User: The target is a ribonuclease HI family protein from the Patescibacteria group: MMQSMINLQATDQVKIFSDGGARGNPGPAATGYVVIVGEEVVWEDKNYLGETTNNVAEYEAIKQALSKIASLPLLPKSIDCFLDSELVVKQLKGEYKIKQAHLALHATQVYQLIKQMKERGCAQISFNYVPRTQNKAADALVNQALDAQAKL

The starting design is a 93-residue minibinder: SPKEEVEEIAGDEYDKLVEEFKEEFPTDEKDKNKLLKDFKKDLKEAVEEAIKENASDPKKLIKEARLVLSILRIQYIRQAEINHEKRVAKANQ

Predicted starting complex, target first:
Amino acid sequence: MMQSMINLQATDQVKIFSDGGARGNPGPAATGYVVIVGEEVVWEDKNYLGETTNNVAEYEAIKQALSKIASLPLLPKSIDCFLDSELVVKQLKGEYKIKQAHLALHATQVYQLIKQMKERGCAQISFNYVPRTQNKAADALVNQALDAQAKL
Amino acid sequence: SPKEEVEEIAGDEYDKLVEEFKEEFPTDEKDKNKLLKDFKKDLKEAVEEAIKENASDPKKLIKEARLVLSILRIQYIRQAEINHEKRVAKANQ
Repeated sequence: MMQSMINLQATDQVKIFSDGGARGNPGPAATGYVVIVGEEVVWEDKNYLGETTNNVAEYEAIKQALSKIASLPLLPKSIDCFLDSELVVKQLKGEYKIKQAHLALHATQVYQLIKQMKERGCAQISFNYVPRTQNKAADALVNQALDAQAKL
Repeated sequence: SPKEEVEEIAGDEYDKLVEEFKEEFPTDEKDKNKLLKDFKKDLKEAVEEAIKENASDPKKLIKEARLVLSILRIQYIRQAEINHEKRVAKANQ
């Protein structure tokens, strides 16, 4: 409860940058994300996932980020999410239909979070593609998690 | 039969979207009709692909078909929401 608590207001301009990746596909995989209010990083996290694929790691990263926001007592009215995976962005926007059952499972979990958050006042959650050069903070967190696991 | 069960799941998903489109959102009848037509086509294709990929494993067939067929409905709801937002934004120009 101590250092992990952040406070958001409904009017905050909230951005999420997330990244997920594997070394090998499949291979050792990790997630990383940052939560930004205005121009300040207010939260960041990274997690080692074990063996999985790049696409699963990308879905896990955005799911973890949205889950963190959903755990807070107050939600912003909107969140802009940024990913460097064009595939995952298009799938979450409904522009590319998901035909693989394992990706369908992950996408369903993200949409369930969106529905929960909408019911609590977070009515708009967007998904936007950015090139990797604009996603360096999340990418660095992924590499930190992978590097830390490799030393074990 | 597993094939009949997958086809029934697809029919249930179609009916769910029809019921959801009776809500005021989305509101455009032409958009609703286009989305439902496209959804029915996508459901048919997803059933055919699921059967092709899992013909020898009935439990896996049903499990995976359920995931793919239900996400298609959710994606169509999302597309309807986006179409509505664009229509509202254009009307406010």

How does it sit on the target?

Model: The structures and effects described here are computed by a structural model, so they are plausible predictions that no measurement has verified. The binder lies against the target through its third helix. Binder I71 nestles among target I98, A104, A107, T108 and Y111, a largely nonpolar patch, flanked by binder L67, V68 and I74. Binder Q75 and R78 hydrogen-bond to the target's backbone.

User: Binder L72 rests against target K97. Might the L72F variant be expected to bind more poorly?

Model: Yes, much poorer binding is expected, and no reliable pose emerges. The larger ring may be hard to accommodate in this design, so the start remains the running best.

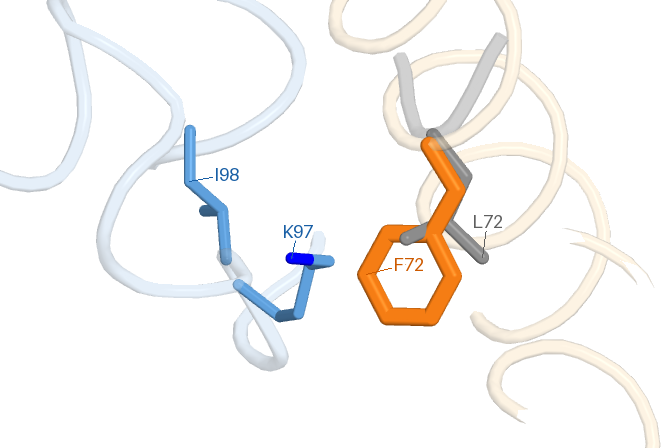
L72F beside target K97 and I98, with the old side chain gray, the new one orange and target residues blue. These views use one predicted model apiece and draw its polar contacts as dashes; only those that persist from model to model count as bonds in the text.

User: Binder S56, in a loop, has no lasting contact. Binder Q75 bonds to the target backbone at Q91, Y96 and I98, and binder R78 at I125. Any binding benefit from S56E+Q75A+R78Y?

Model: None. It's a large predicted liability, with no dependable placement. Alanine cannot make glutamine's side-chain hydrogen bonds, and tyrosine mimics arginine poorly, so lost anchoring is plausible, though no substitution is isolated.

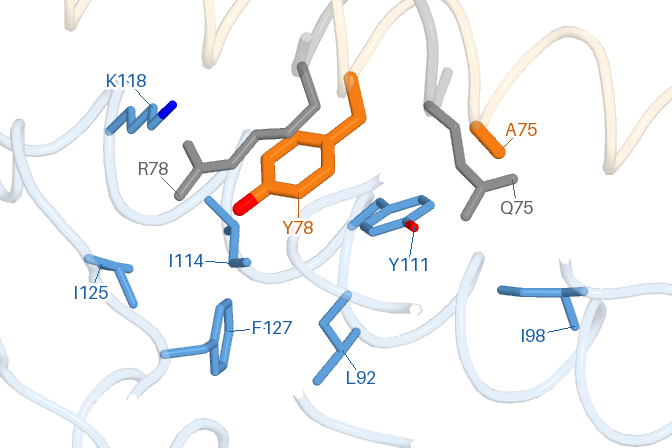
Q75A and R78Y, with target residues including I98, Y111, I114 and I125.

User: Binder E64 lies against target A101. What's the likely effect of E64R?

Model: Likely a large loss in binding, with the pose left uncertain. A longer, positive side chain may sit poorly near target A101 and K99.

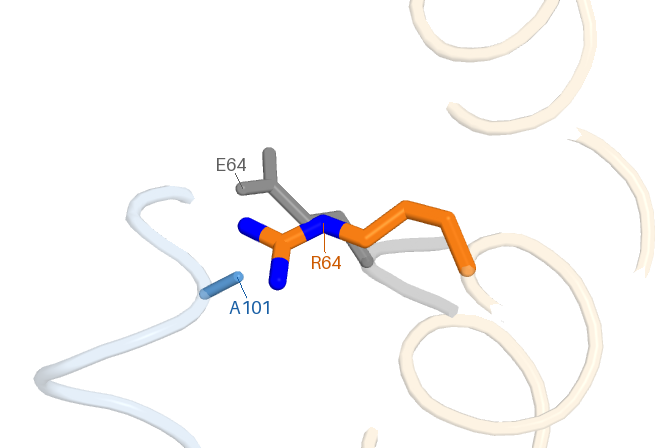
E64R beside target A101.

User: Binder E20, in the first helix, makes no consistent contact. Does the E20R variant retain less affinity than the running best?

Model: Yes, it is predicted to retain far less, and finds no convincing pose. The contacts don't explain why this charge reversal matters.

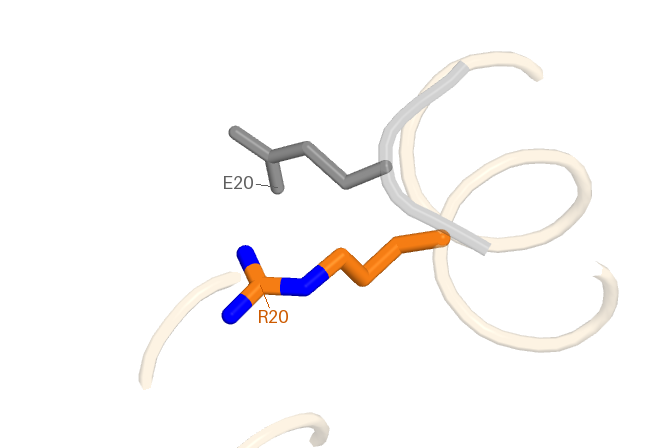
E20R, with no target residue near enough to draw.

User: Binder E64 and L72 meet target A101 and K97 respectively, while binder E81 grazes target K118. Is E64K+L72V+E81Q deleterious to binding?

Model: Yes, severely so in the prediction, which cannot place the binder reliably. Removing two acids and adding a lysine may be unfavorable opposite a lysine-rich surface, though the smaller valine could also contribute.

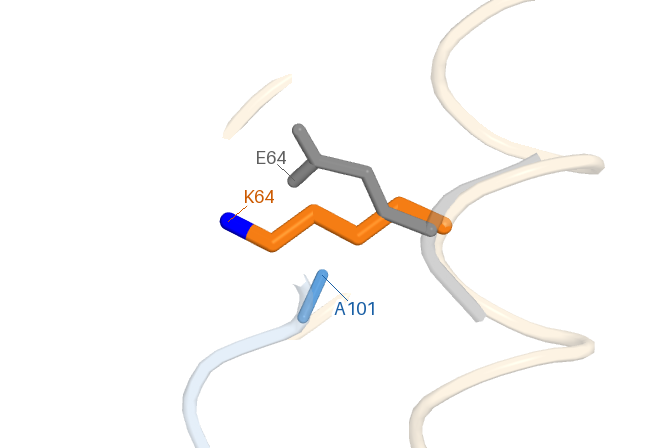
E64K beside target A101, with the variant laid onto the earlier design's pose.

User: Binder E19 has no regular contact, L67 touches target A101 and L105, and binder I71 fills the nonpolar patch. Predict the consequence of E19K+L67I+I71F for target engagement.

Model: Probably stronger engagement, and this becomes the running best. Binder I67 adds target A104 to its neighbors, binder F71 meets the same patch, and K19 stays off the interface. Binder E49, Q75 and R78 gain packing against target K99, Y111 and I114 respectively, although Q75 loses its contact with target K97 and its bonds to Y96 and I98. Fuller nonpolar packing may outweigh those losses, but no single substitution can take the credit.

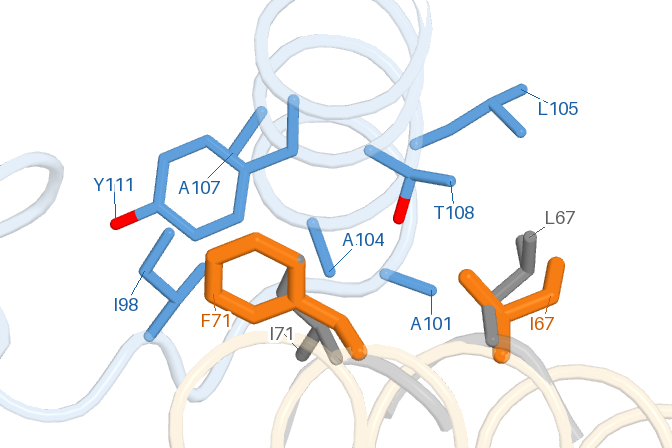
I71F and L67I among target I98, A101, A104, L105, A107, T108 and Y111.

User: Binder E64 still touches target A101. Binder R78 contacts target Y111, I114 and the I125 backbone, and binder E85 forms a salt bridge with target K118. Might E64G+R78K+E85K be expected to bind more poorly?

Model: Yes, poorer binding is expected. Binder G64 only brushes target A101, and binder K78 and K85 hold no lasting contacts. Binder D42 switches its salt bridge from target K97 to K99. Lysine probably lacks the reach and bonding geometry of arginine at 78, and at 85 it brings a like charge toward target K118.

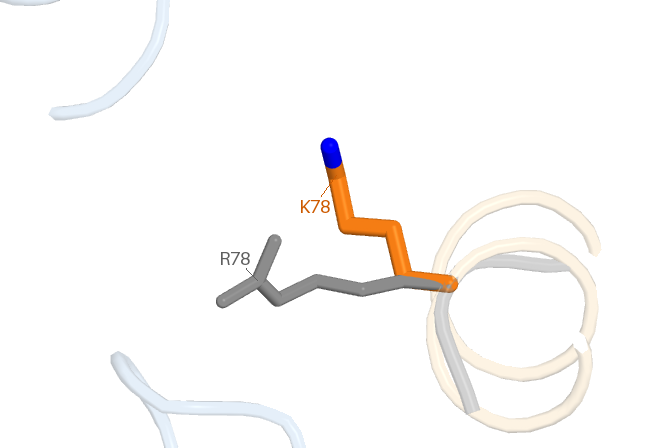
R78K, with the old binder laid onto the new pose and no target residue close enough to draw.

User: Binder D42 pairs with target K97, while binder I67 and F71 cover the nonpolar patch. Any binding benefit from D42S+I67V+F71I?

Model: No benefit and no harm are predicted, so the running best stands. Binder S42 loses the salt bridge and V67 loses target A101. Binder I71 keeps the ring's neighbors, and Q75 regains its bonds to target Y96 and I98. These changes may offset each other, which suggests that position 71 need not be aromatic.

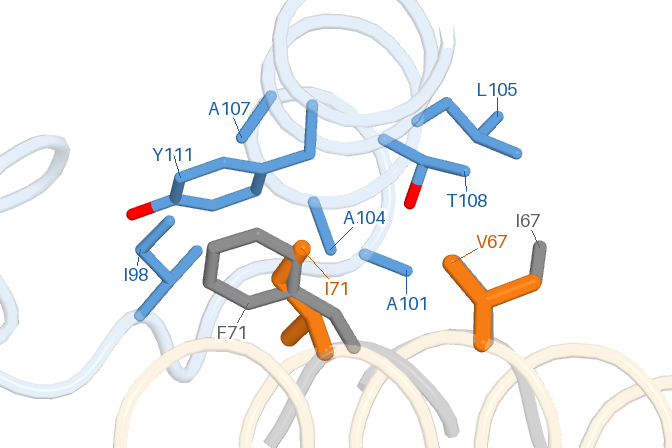
F71I and I67V among target I98, A101, A104, L105, A107, T108 and Y111.

User: In this running best, binder E64 also leans on target A101. What's the likely effect of E64R here?

Model: Likely a large loss in binding again, without a trustworthy pose. The substitutions carried so far apparently do not help arginine fit.

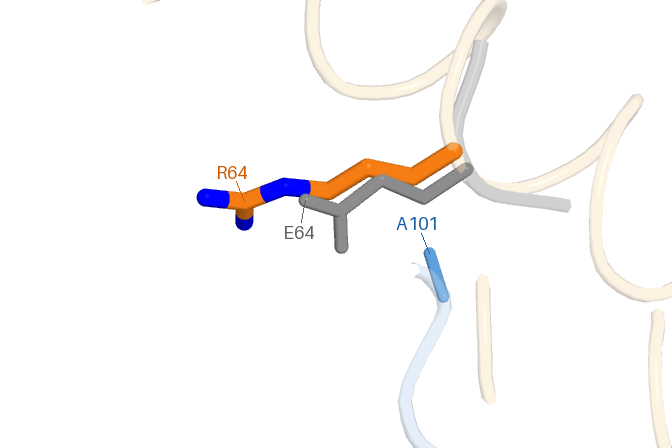
E64R next to target A101.

User: Binder L72 still lies against target K97. Does the L72F variant retain less affinity than the present running best?

Model: No, it is predicted to hold more, and L72F is carried forward. Binder F72 stays against target K97, perhaps offering a broader face to the lysine's carbon chain, and binder Q75 gains a hydrogen bond to target Y111. The same substitution fares very badly in the starting design, so its value appears to depend on E19K+L67I+I71F.

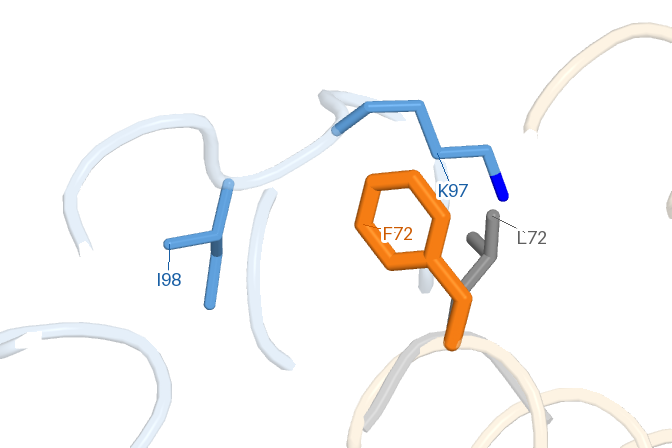
L72F next to target K97 and I98.

User: Binder L69 is on the third helix but has no consistent target contact. Is L69F deleterious to binding?

Model: Yes, it is modelled as strongly deleterious. Binder F69 has no lasting target contact either, so the interface offers no explanation. The ring might disturb the binder's own packing.

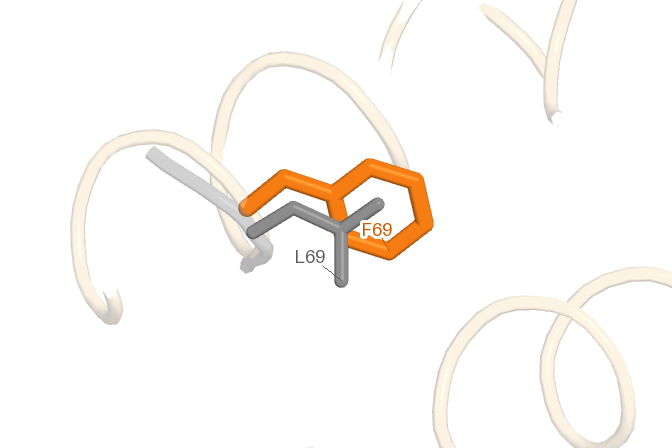
L69F, with no target residue within drawing range.

User: With F72 in place, binder E64 still meets target A101. Predict the consequence of E64R for engagement.

Model: Probably much weaker engagement. The binder shifts, and its R64 lies against target L105. Binder I67 trades target A101 and A104 for T108, and binder D42 stops packing against target K97. Arginine seems to push the helix into a less favorable position.

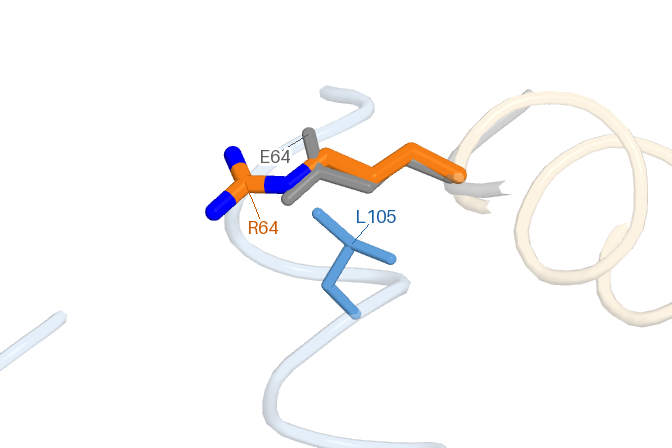
E64R by target L105, with the old binder laid onto the new pose.

User: Besides binder E64 on target A101, binder I74 touches target Y111, and binder K90 has no regular partner. Might E64R+I74Q+K90A be expected to bind more poorly?

Model: Yes, far poorer binding is expected. A similar shift puts binder R64 on target L105, while binder Q74 loses target Y111 and binder A90 stays clear. The resemblance to E64R alone suggests that arginine is enough to explain the loss.

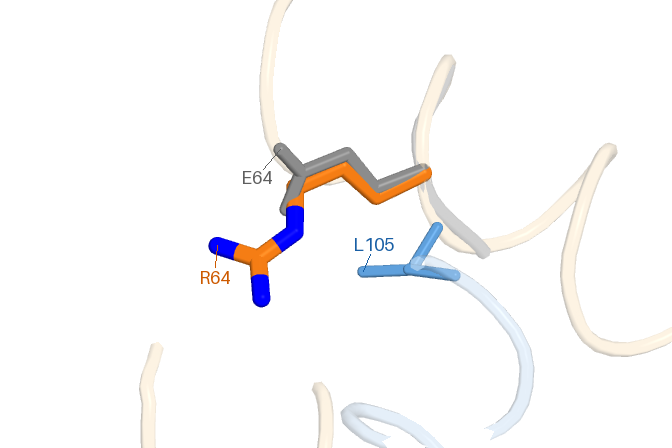
E64R near target L105, with the old binder overlaid on the new pose.

User: Binder E20 and A50, the latter in the second helix, lack steady contacts, while E64 touches target A101. Any binding benefit from E20R+A50L+E64R?

Model: No predicted benefit, but no harm, and the running best is kept. In a shifted pose, binder R64 meets target L105, binder L50 covers target A101, and binder E49 bonds to the target backbone at A101 and H102. Binder D42 lets go of target K97. The new second-helix contacts may compensate for arginine, though a role for E20R is not excluded.

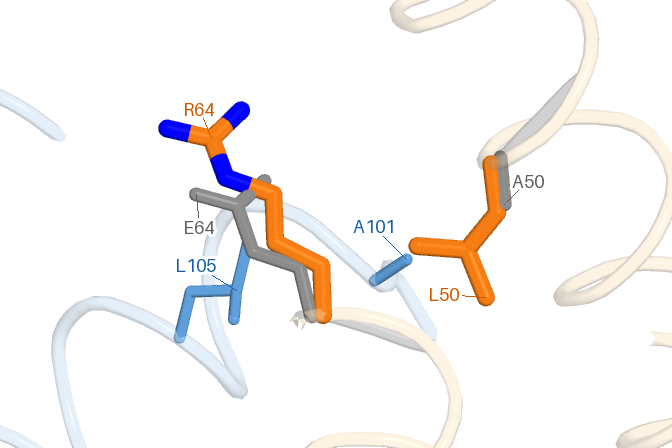
E64R and A50L by target A101 and L105, with the old binder laid onto the new pose.

User: Binder I67 and F71 occupy the nonpolar patch, and Q75 bonds to target Y111 and the Q91 backbone. What's the likely effect of I67F+F71Y+Q75H?

Model: Likely a large loss in binding. The pose moves: binder F67 meets target L105, T108 and Q109, and binder Y71 bonds to the target's I98 backbone. Binder H75 touches target K97 without glutamine's bonds, and binder R78 loses target Y111 and I125. The added bulk may dislodge the polar anchors, but the blame cannot be divided.

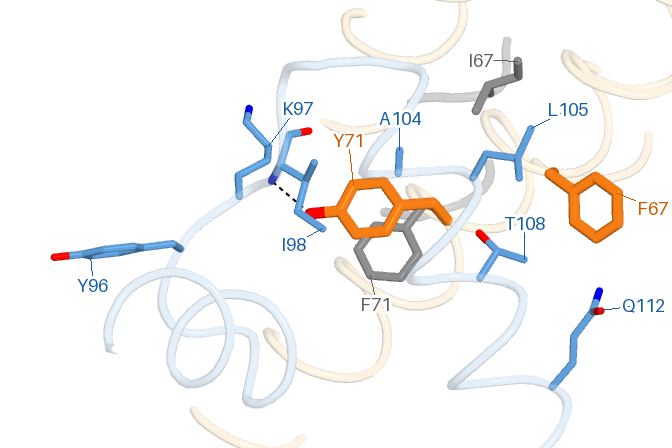
F71Y and I67F, with target residues including I98, A104, L105 and T108.

User: Binder A50 has no lasting target contact. Does A50L alone retain less affinity than the running best?

Model: No, it should retain about the same, and it is not carried forward. The pose shifts, with binder L50 on target A101 and binder E49 bonding to the target backbone at A101 and H102. Binder E64 and D42 lose target A101 and K97 respectively, so one set of contacts seems to replace another of similar worth.

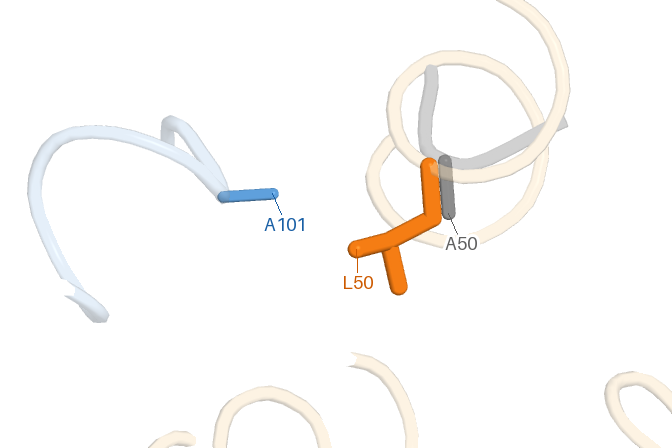
A50L by target A101, with the old binder laid onto the new pose.

User: Which design is best overall?

Model: The one carrying E19K+L67I+I71F+L72F: SPKEEVEEIAGDEYDKLVKEFKEEFPTDEKDKNKLLKDFKKDLKEAVEEAIKENASDPKKLIKEARIVLSFFRIQYIRQAEINHEKRVAKANQ

It is predicted to bind far better than the start, with a confidently modelled interface.

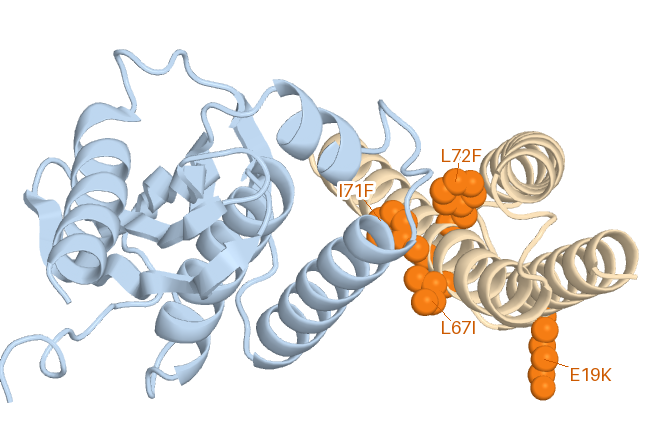
The whole final complex, with the target pale blue, the binder pale orange and side chains that differ from the start as orange spheres.

User: What does this target want from a binder?

Model: The predictions favor a helix with a nonpolar face against target I98, A101, A104, L105, A107, T108 and Y111. On the binder, that means a branched aliphatic residue at 67, phenylalanine or isoleucine at 71, and V68 and I74 alongside. Phenylalanine at 72 suits target K97, but only with the earlier substitutions in place.

Around that core, they favor keeping binder Q75 and R78 for hydrogen bonds to the target backbone, and acidic binder residues facing the target's lysines: D42 opposite K97, and E81 and E85 opposite K118. Those positions change only in combinations, so their individual worth is less certain.

They disfavor arginine at binder 64 without compensating changes, phenylalanine at 69, and larger rings at 67 and 71 combined with histidine at 75.